Reshaping a helical minibinder against a Thermonema MerR regulator

The starting design is a 74-residue minibinder that lays two helices against a DNA-binding MerR transcriptional regulator from Thermonema, mostly along the target's C-terminal helix.

Target sequence: MSSPINADEHLFKSTSSLPRKHYYSIGEVASFLGVDTSVIRYWESEFPFLQIKRNANGERRFTEGDIKDLQLIYYLLKHKGFTIEGANKYLCEHKNELKKKAEAIESLKKVKSFLQMLRNELP

Starting design: NEVEEMKEIILELIEENIEETKKILEAMPRGRLSKKRKRELGEAMVEILEHAEEGGFKKQAKRVRKLMRELRAQ

Backbone model:
Amino acid sequence: MSSPINADEHLFKSTSSLPRKHYYSIGEVASFLGVDTSVIRYWESEFPFLQIKRNANGERRFTEGDIKDLQLIYYLLKHKGFTIEGANKYLCEHKNELKKKAEAIESLKKVKSFLQMLRNELP
Amino acid sequence: NEVEEMKEIILELIEENIEETKKILEAMPRGRLSKKRKRELGEAMVEILEHAEEGGFKKQAKRVRKLMRELRAQ
């Protein structure tokens, strides 16, 4: 039986499920993460390392890297119960290690999806 | 610790992927995979193996290598 963390379909979901784009809108990011856009705006204001660019119209432009940073924030806040201050401190100290492990989780979830598709092609 | 919890998630996913791979290999004699699908399965196994080795999951790495040999024998 999967752990409760593995049951959250949004936790470290592969960004390959998004349309291939250089930049994503706040609506696309919120839908991908399973949170309201207000949550994304709040995290942007509370996590200084998130340097989200804007287009000429003033609309936020999220890169794939930005989405992966938001996934770490999601994990720490939603699953680990960190305060904003605690998450900022923890990410300052451990971001690279966490990103490496998050990438492994993403990769393995993608493999899992592929294997299940392949299994369904066989009797 | 958060890093250790993520390591546990990685291990669980590796074990689930190993089990699913076993089921696929057991089903292959009755159903055919195209050459493309067999190659993709082999690539998926390499990816599982790399994560098992990076995580220090020696038991799981050994099991993946065994399954990779079984695929090549098909």

The binder's first helix runs from the target's Tyr75, Lys80 and Tyr90, past Ile105 and Leu108, to Leu122. Its second helix returns along the target's Leu118, Phe114, Val111 and Ser107. All structures and binding outcomes here are computed, and none is measured. Each candidate is made from, and compared with, the working design, the best so far. Changed residues always belong to the binder, and the partners they touch belong to the target.

The first candidate is E5Y+K23Q. Glu5 forms a salt bridge with Lys80, while Lys23 only grazes Arg119. Predicted binding is unchanged, so the starting design stays. Tyr5 rests against Tyr75 and Gln23 hydrogen-bonds to Arg119, which may offset the lost salt bridge.

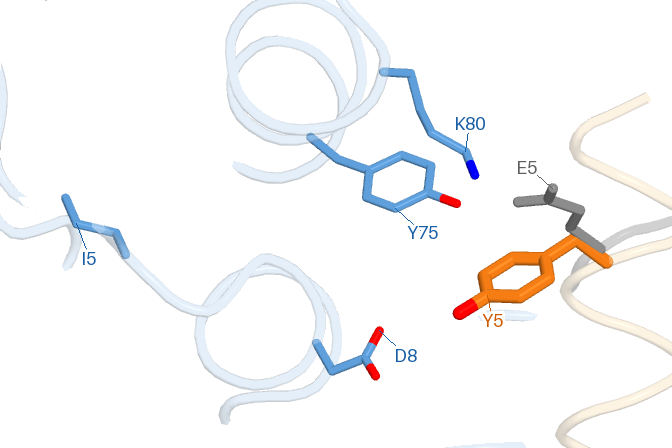
E5Y beside the target's Tyr75 and Lys80, with the old side chain gray, the new one orange and target residues blue. Here and below, any dashes link polar atoms that lie close in one sampled model; the text counts only contacts that most of the models share.

E2P alters a residue that lies against Lys80, Phe82 and Tyr90 and hydrogen-bonds to Tyr75 through its backbone. Predicted binding is stronger, and this becomes the working design. Pro2 keeps those contacts and adds Leu76. Nearby, the binder's Val3 gains a backbone hydrogen bond to Tyr90, and its Glu5 a hydrogen bond to Tyr75. Proline suits the start of a helix, and its nonpolar ring probably fits this largely hydrophobic patch better than a carboxylate.

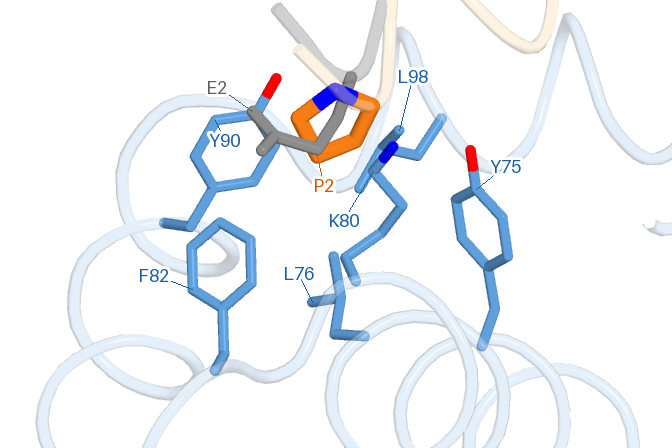
E2P among the target's Tyr75, Leu76, Lys80, Phe82 and Tyr90.

In I24M+A27R, the original Ile24 meets Leu115, Leu118, Arg119 and Leu122, and Ala27 sits just within reach of Leu122. The pair makes no real difference to predicted binding and is dropped. Met24 keeps the same partners, while Arg27 brings a like charge close to Arg119 at no evident net cost.

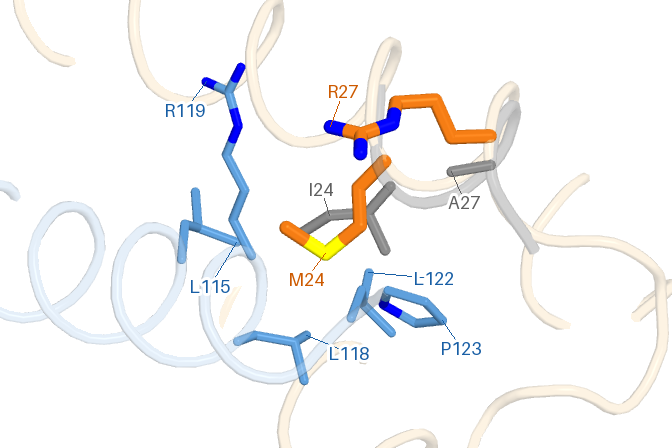
I24M+A27R with the target's Leu115, Leu118, Arg119 and Leu122.

I24M alone replaces the same isoleucine in its leucine-rich patch. Predicted binding holds level, and Ile24 stays. Methionine now reaches only Leu118 and Arg119, so a flexible hydrophobic chain seems adequate here without offering more.

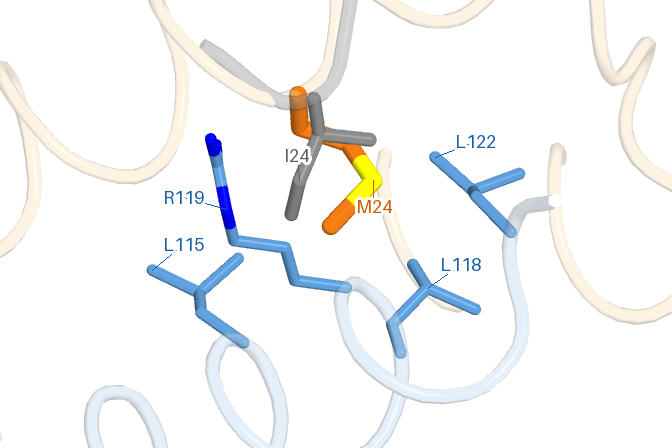
I24M near the target's Leu115, Leu118, Arg119 and Leu122.

E47K reverses the charge of a residue that hydrogen-bonds to Ser107 and leans on Val111. With predicted binding about the same, it is set aside. Lys47 keeps the Val111 contact but loses the hydrogen bond, which apparently contributes little.

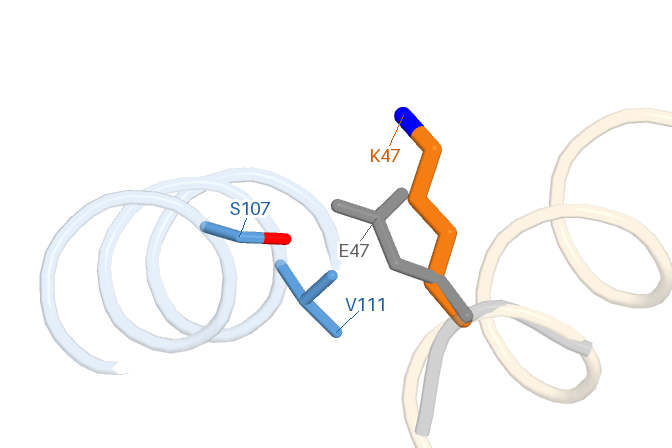
E47K beside the target's Ser107 and Val111.

E40Q+E47Q neutralizes that same glutamate along with Glu40, which lies against Phe114. Predicted binding does not shift, and both glutamates remain. The glutamines still touch Phe114 and Val111, suggesting that neither site needs a negative charge.

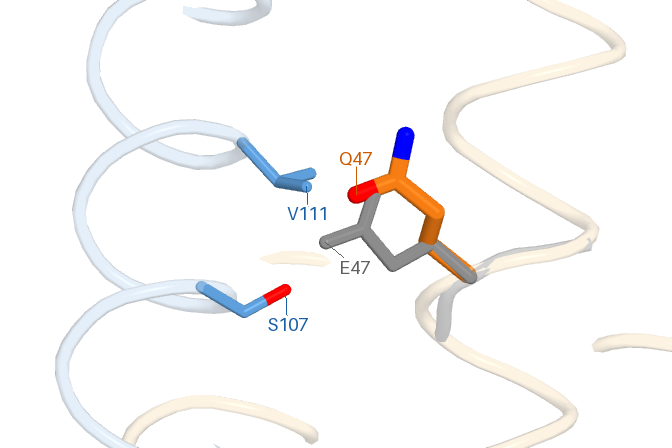
E47Q with the target's Ser107 and Val111.

K7E+L41V changes Lys7, at the fringe of Lys101, and Leu41, which contacts Leu118. The candidate matches the working design in predicted binding and is not kept. Glu7 forms a salt bridge with Lys101, but the shorter Val41 only skims Phe114 and Leu118. A gain and a loss may cancel, or both may be minor.

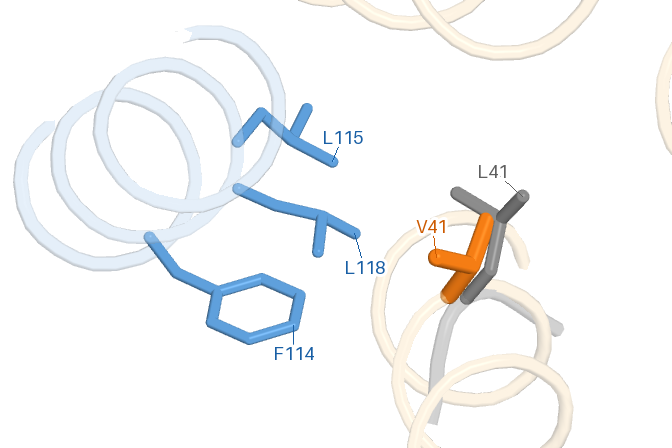
L41V facing the target's Phe114, Leu115 and Leu118.

Next comes V3L+N17Y. Val3 touches Tyr90, Glu97, Leu98 and Lys101, while Asn17 meets Val111, Lys112 and Leu115 and hydrogen-bonds to the backbone of Leu108. This time predicted binding is stronger, and both changes join Pro2 in the working design. Leu3 reaches His94 and keeps its backbone bond to Tyr90. Tyr17 lies along the target helix, with hydrogen bonds to the backbone of Leu108, Lys109 and Lys112. Either larger side chain could fill the interface better, and this candidate cannot separate them.

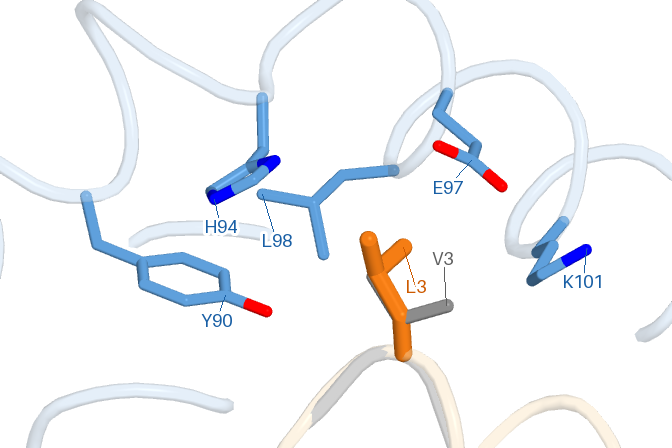
V3L among the target's Tyr90, His94, Glu97, Leu98 and Lys101.

E40N shortens and neutralizes the glutamate beside Phe114. Predicted binding is much as before, so Glu40 is retained. Asn40 still reaches the ring, consistent with a site that accepts several polar side chains.

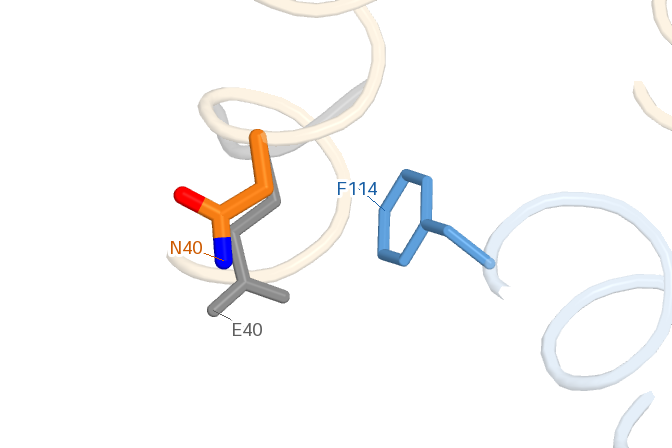
E40N next to the target's Phe114.

R30K exchanges an arginine that only brushes Pro123. There is no appreciable change in predicted binding, and the working design stands. Lys30 is equally peripheral and has the same charge, which probably explains the indifference.

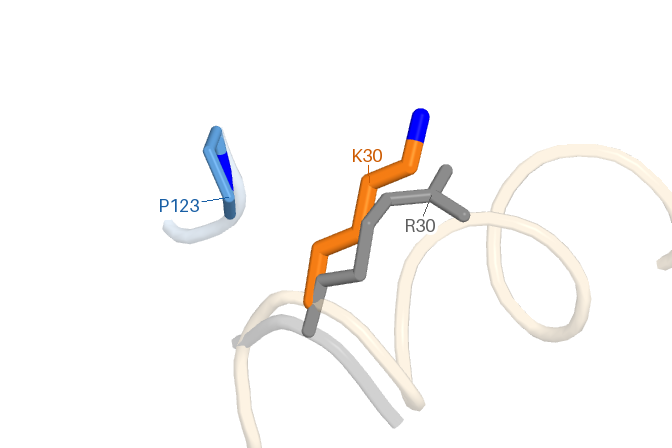
R30K near the target's Pro123.

I48K replaces an isoleucine that sits against Val111. Predicted binding is weaker, and the change is discarded. Lys48 finds no lasting partner, and the binder's Leu41 loses touch with Phe114. A charged side chain likely cannot supply the hydrophobic contact that helps seat the second helix.

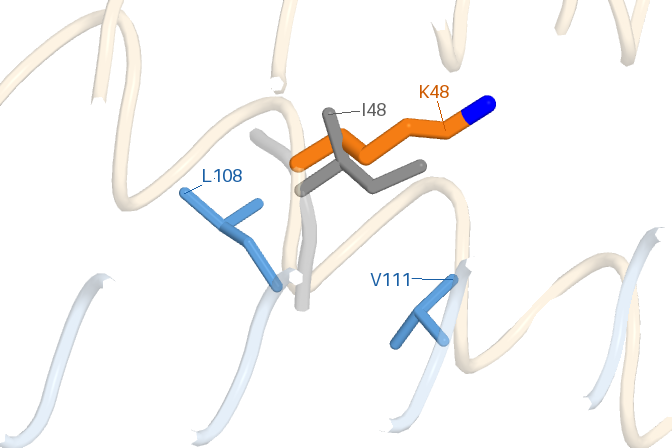
I48K opposite the target's Leu108 and Val111.

M6L acts on a residue surrounded by Phe12, Tyr75, Leu98, Lys101, Ala102 and Ile105. Predicted binding comes out similar, leaving Met6 in place. Leucine keeps all those partners except Ala102, so the pocket appears to accept either aliphatic shape.

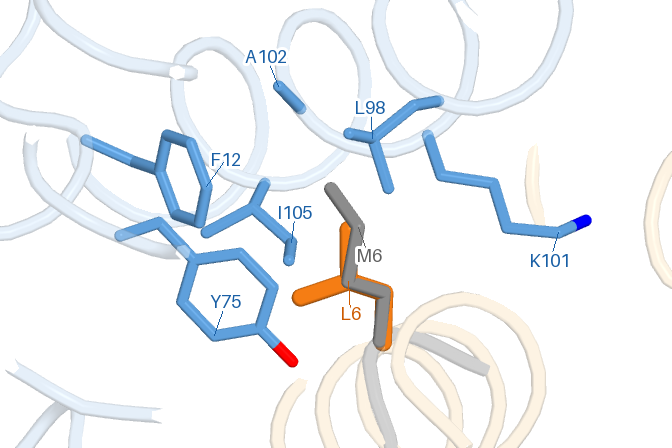
M6L within the target's Phe12, Tyr75, Leu98, Lys101, Ala102 and Ile105.

I10F changes the isoleucine lying across Lys101, Ala104, Ile105 and Leu108. The result is weaker predicted binding, so Ile10 stays. Phe10 retains only Ala104 and Leu108, and the binder's Leu13 also lets go of Ile105. The rigid ring is probably too bulky for such close helix-to-helix packing.

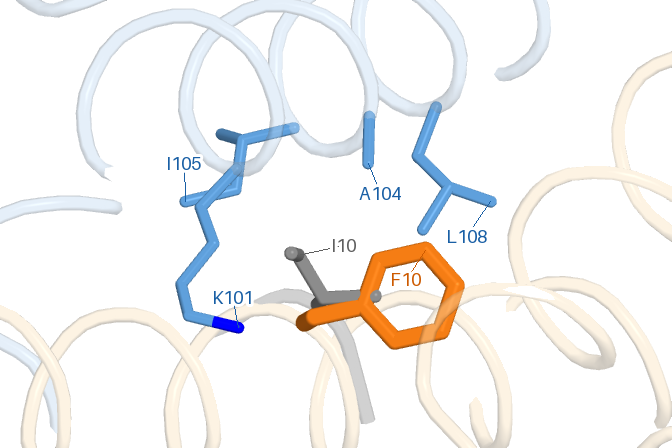
I10F against the target's Lys101, Ala104, Ile105 and Leu108.

I24Y+E40D changes Ile24, now in contact with Leu115, Leu118 and Leu122, and Glu40 beside Phe114. Predicted binding weakens, and neither change is carried forward. Tyr24 loses Leu115, while Asp40 still touches Phe114. Since position 40 tolerates glutamine and asparagine, the bulky tyrosine is the likelier cause, but aspartate is a poor helix former and may share the blame.

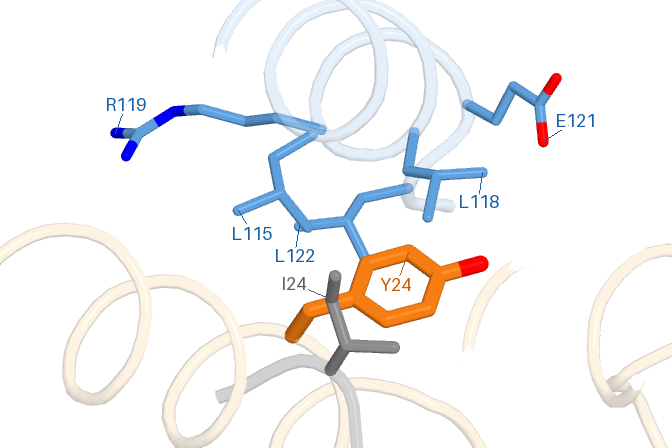
I24Y with the target's Leu115, Leu118, Arg119 and Leu122.

E5M removes a glutamate that touches Pro4, hydrogen-bonds to Tyr75 and forms a salt bridge with Lys80. The candidate has weaker predicted binding and is dropped. Met5 touches the same residues but makes neither polar bond, which plausibly accounts for the loss. The earlier tyrosine at this position came with a second change, and in a design that had no bond from Glu5 to Tyr75 to lose.

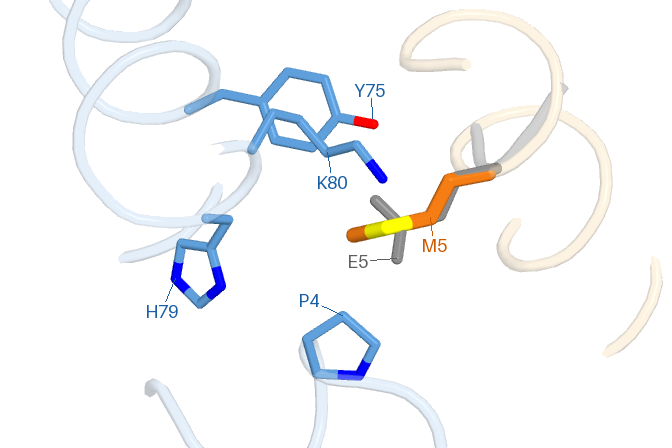
E5M beside the target's Pro4, Tyr75, His79 and Lys80.

A27I enlarges an alanine that rests against Leu122. Predicted binding is essentially the same, and Ala27 stays. Ile27 makes no persistent contact, while the binder's Met28 takes up Leu122, perhaps compensating.

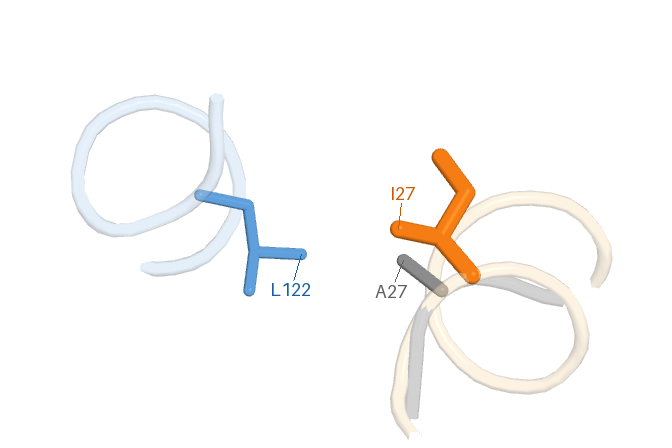
A27I near the target's Leu122.

E8I+Y17G changes Glu8, which has no regular partner, and Tyr17, with its backbone hydrogen bonds and contacts from Leu108 to Leu115. Predicted binding stays level, and the working design is kept. Ile8 makes no contact either, and Gly17 scarcely reaches Leu115. The binder's Leu13, Glu20 and Glu47 gain contacts, but these do not clearly explain why losing the ring costs so little. The result hints that Leu3 matters more than Tyr17 in the earlier gain, though V3L is never tested alone.

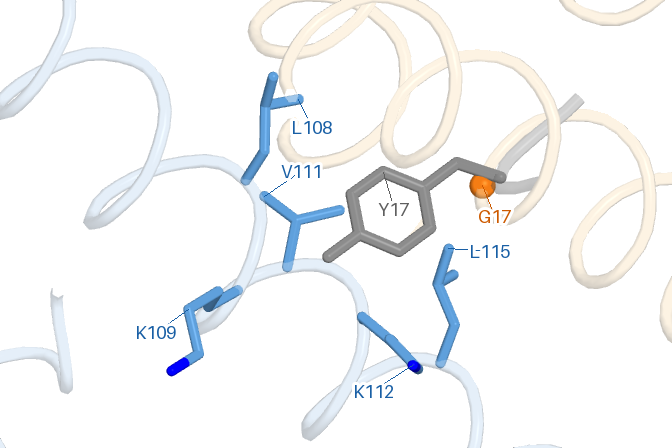
Y17G along the target's Leu108, Lys109, Val111, Lys112 and Leu115.

The best design overall is E2P+V3L+N17Y, with a confidently modelled interface and far stronger predicted binding than the start.

Final design: NPLEEMKEIILELIEEYIEETKKILEAMPRGRLSKKRKRELGEAMVEILEHAEEGGFKKQAKRVRKLMRELRAQ

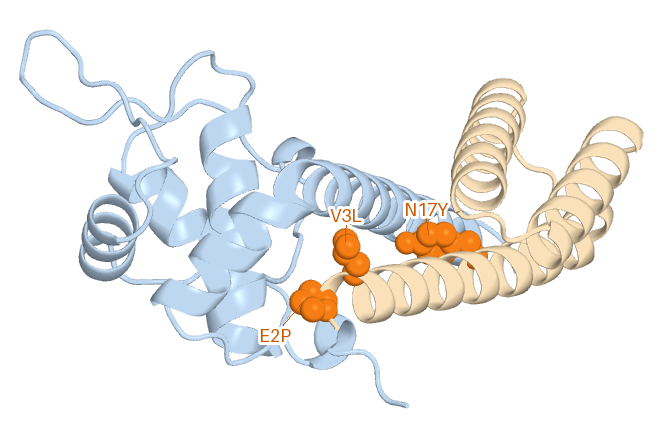
The final complex, with the target pale blue, the binder pale orange and the side chains that differ from the start as orange spheres.

The predictions favor a binder whose N-terminus fits snugly against the target's Tyr75, Leu76, Phe82 and Tyr90. Proline at binder position 2 is the one gain shown in isolation. Beside it, they favor leucine at 3, adopted together with tyrosine at 17, and a glutamate at 5 that can bond to both Tyr75 and Lys80 on the target.

Along the target's long helix, the predictions favor aliphatic binder residues: methionine or leucine at 6, isoleucine at 10 against Ile105 and Leu108, isoleucine or methionine at 24 near Leu118, and isoleucine at 48 against Val111. Binder positions 27, 30, 40 and 47 tolerate most of what is tried without benefiting, and the many contacts of Tyr17 appear dispensable. The changes to avoid, for predicted binding, are an aromatic ring at 10, lysine at 48, methionine in place of the polar bonds at 5, and tyrosine at 24 combined with aspartate at 40.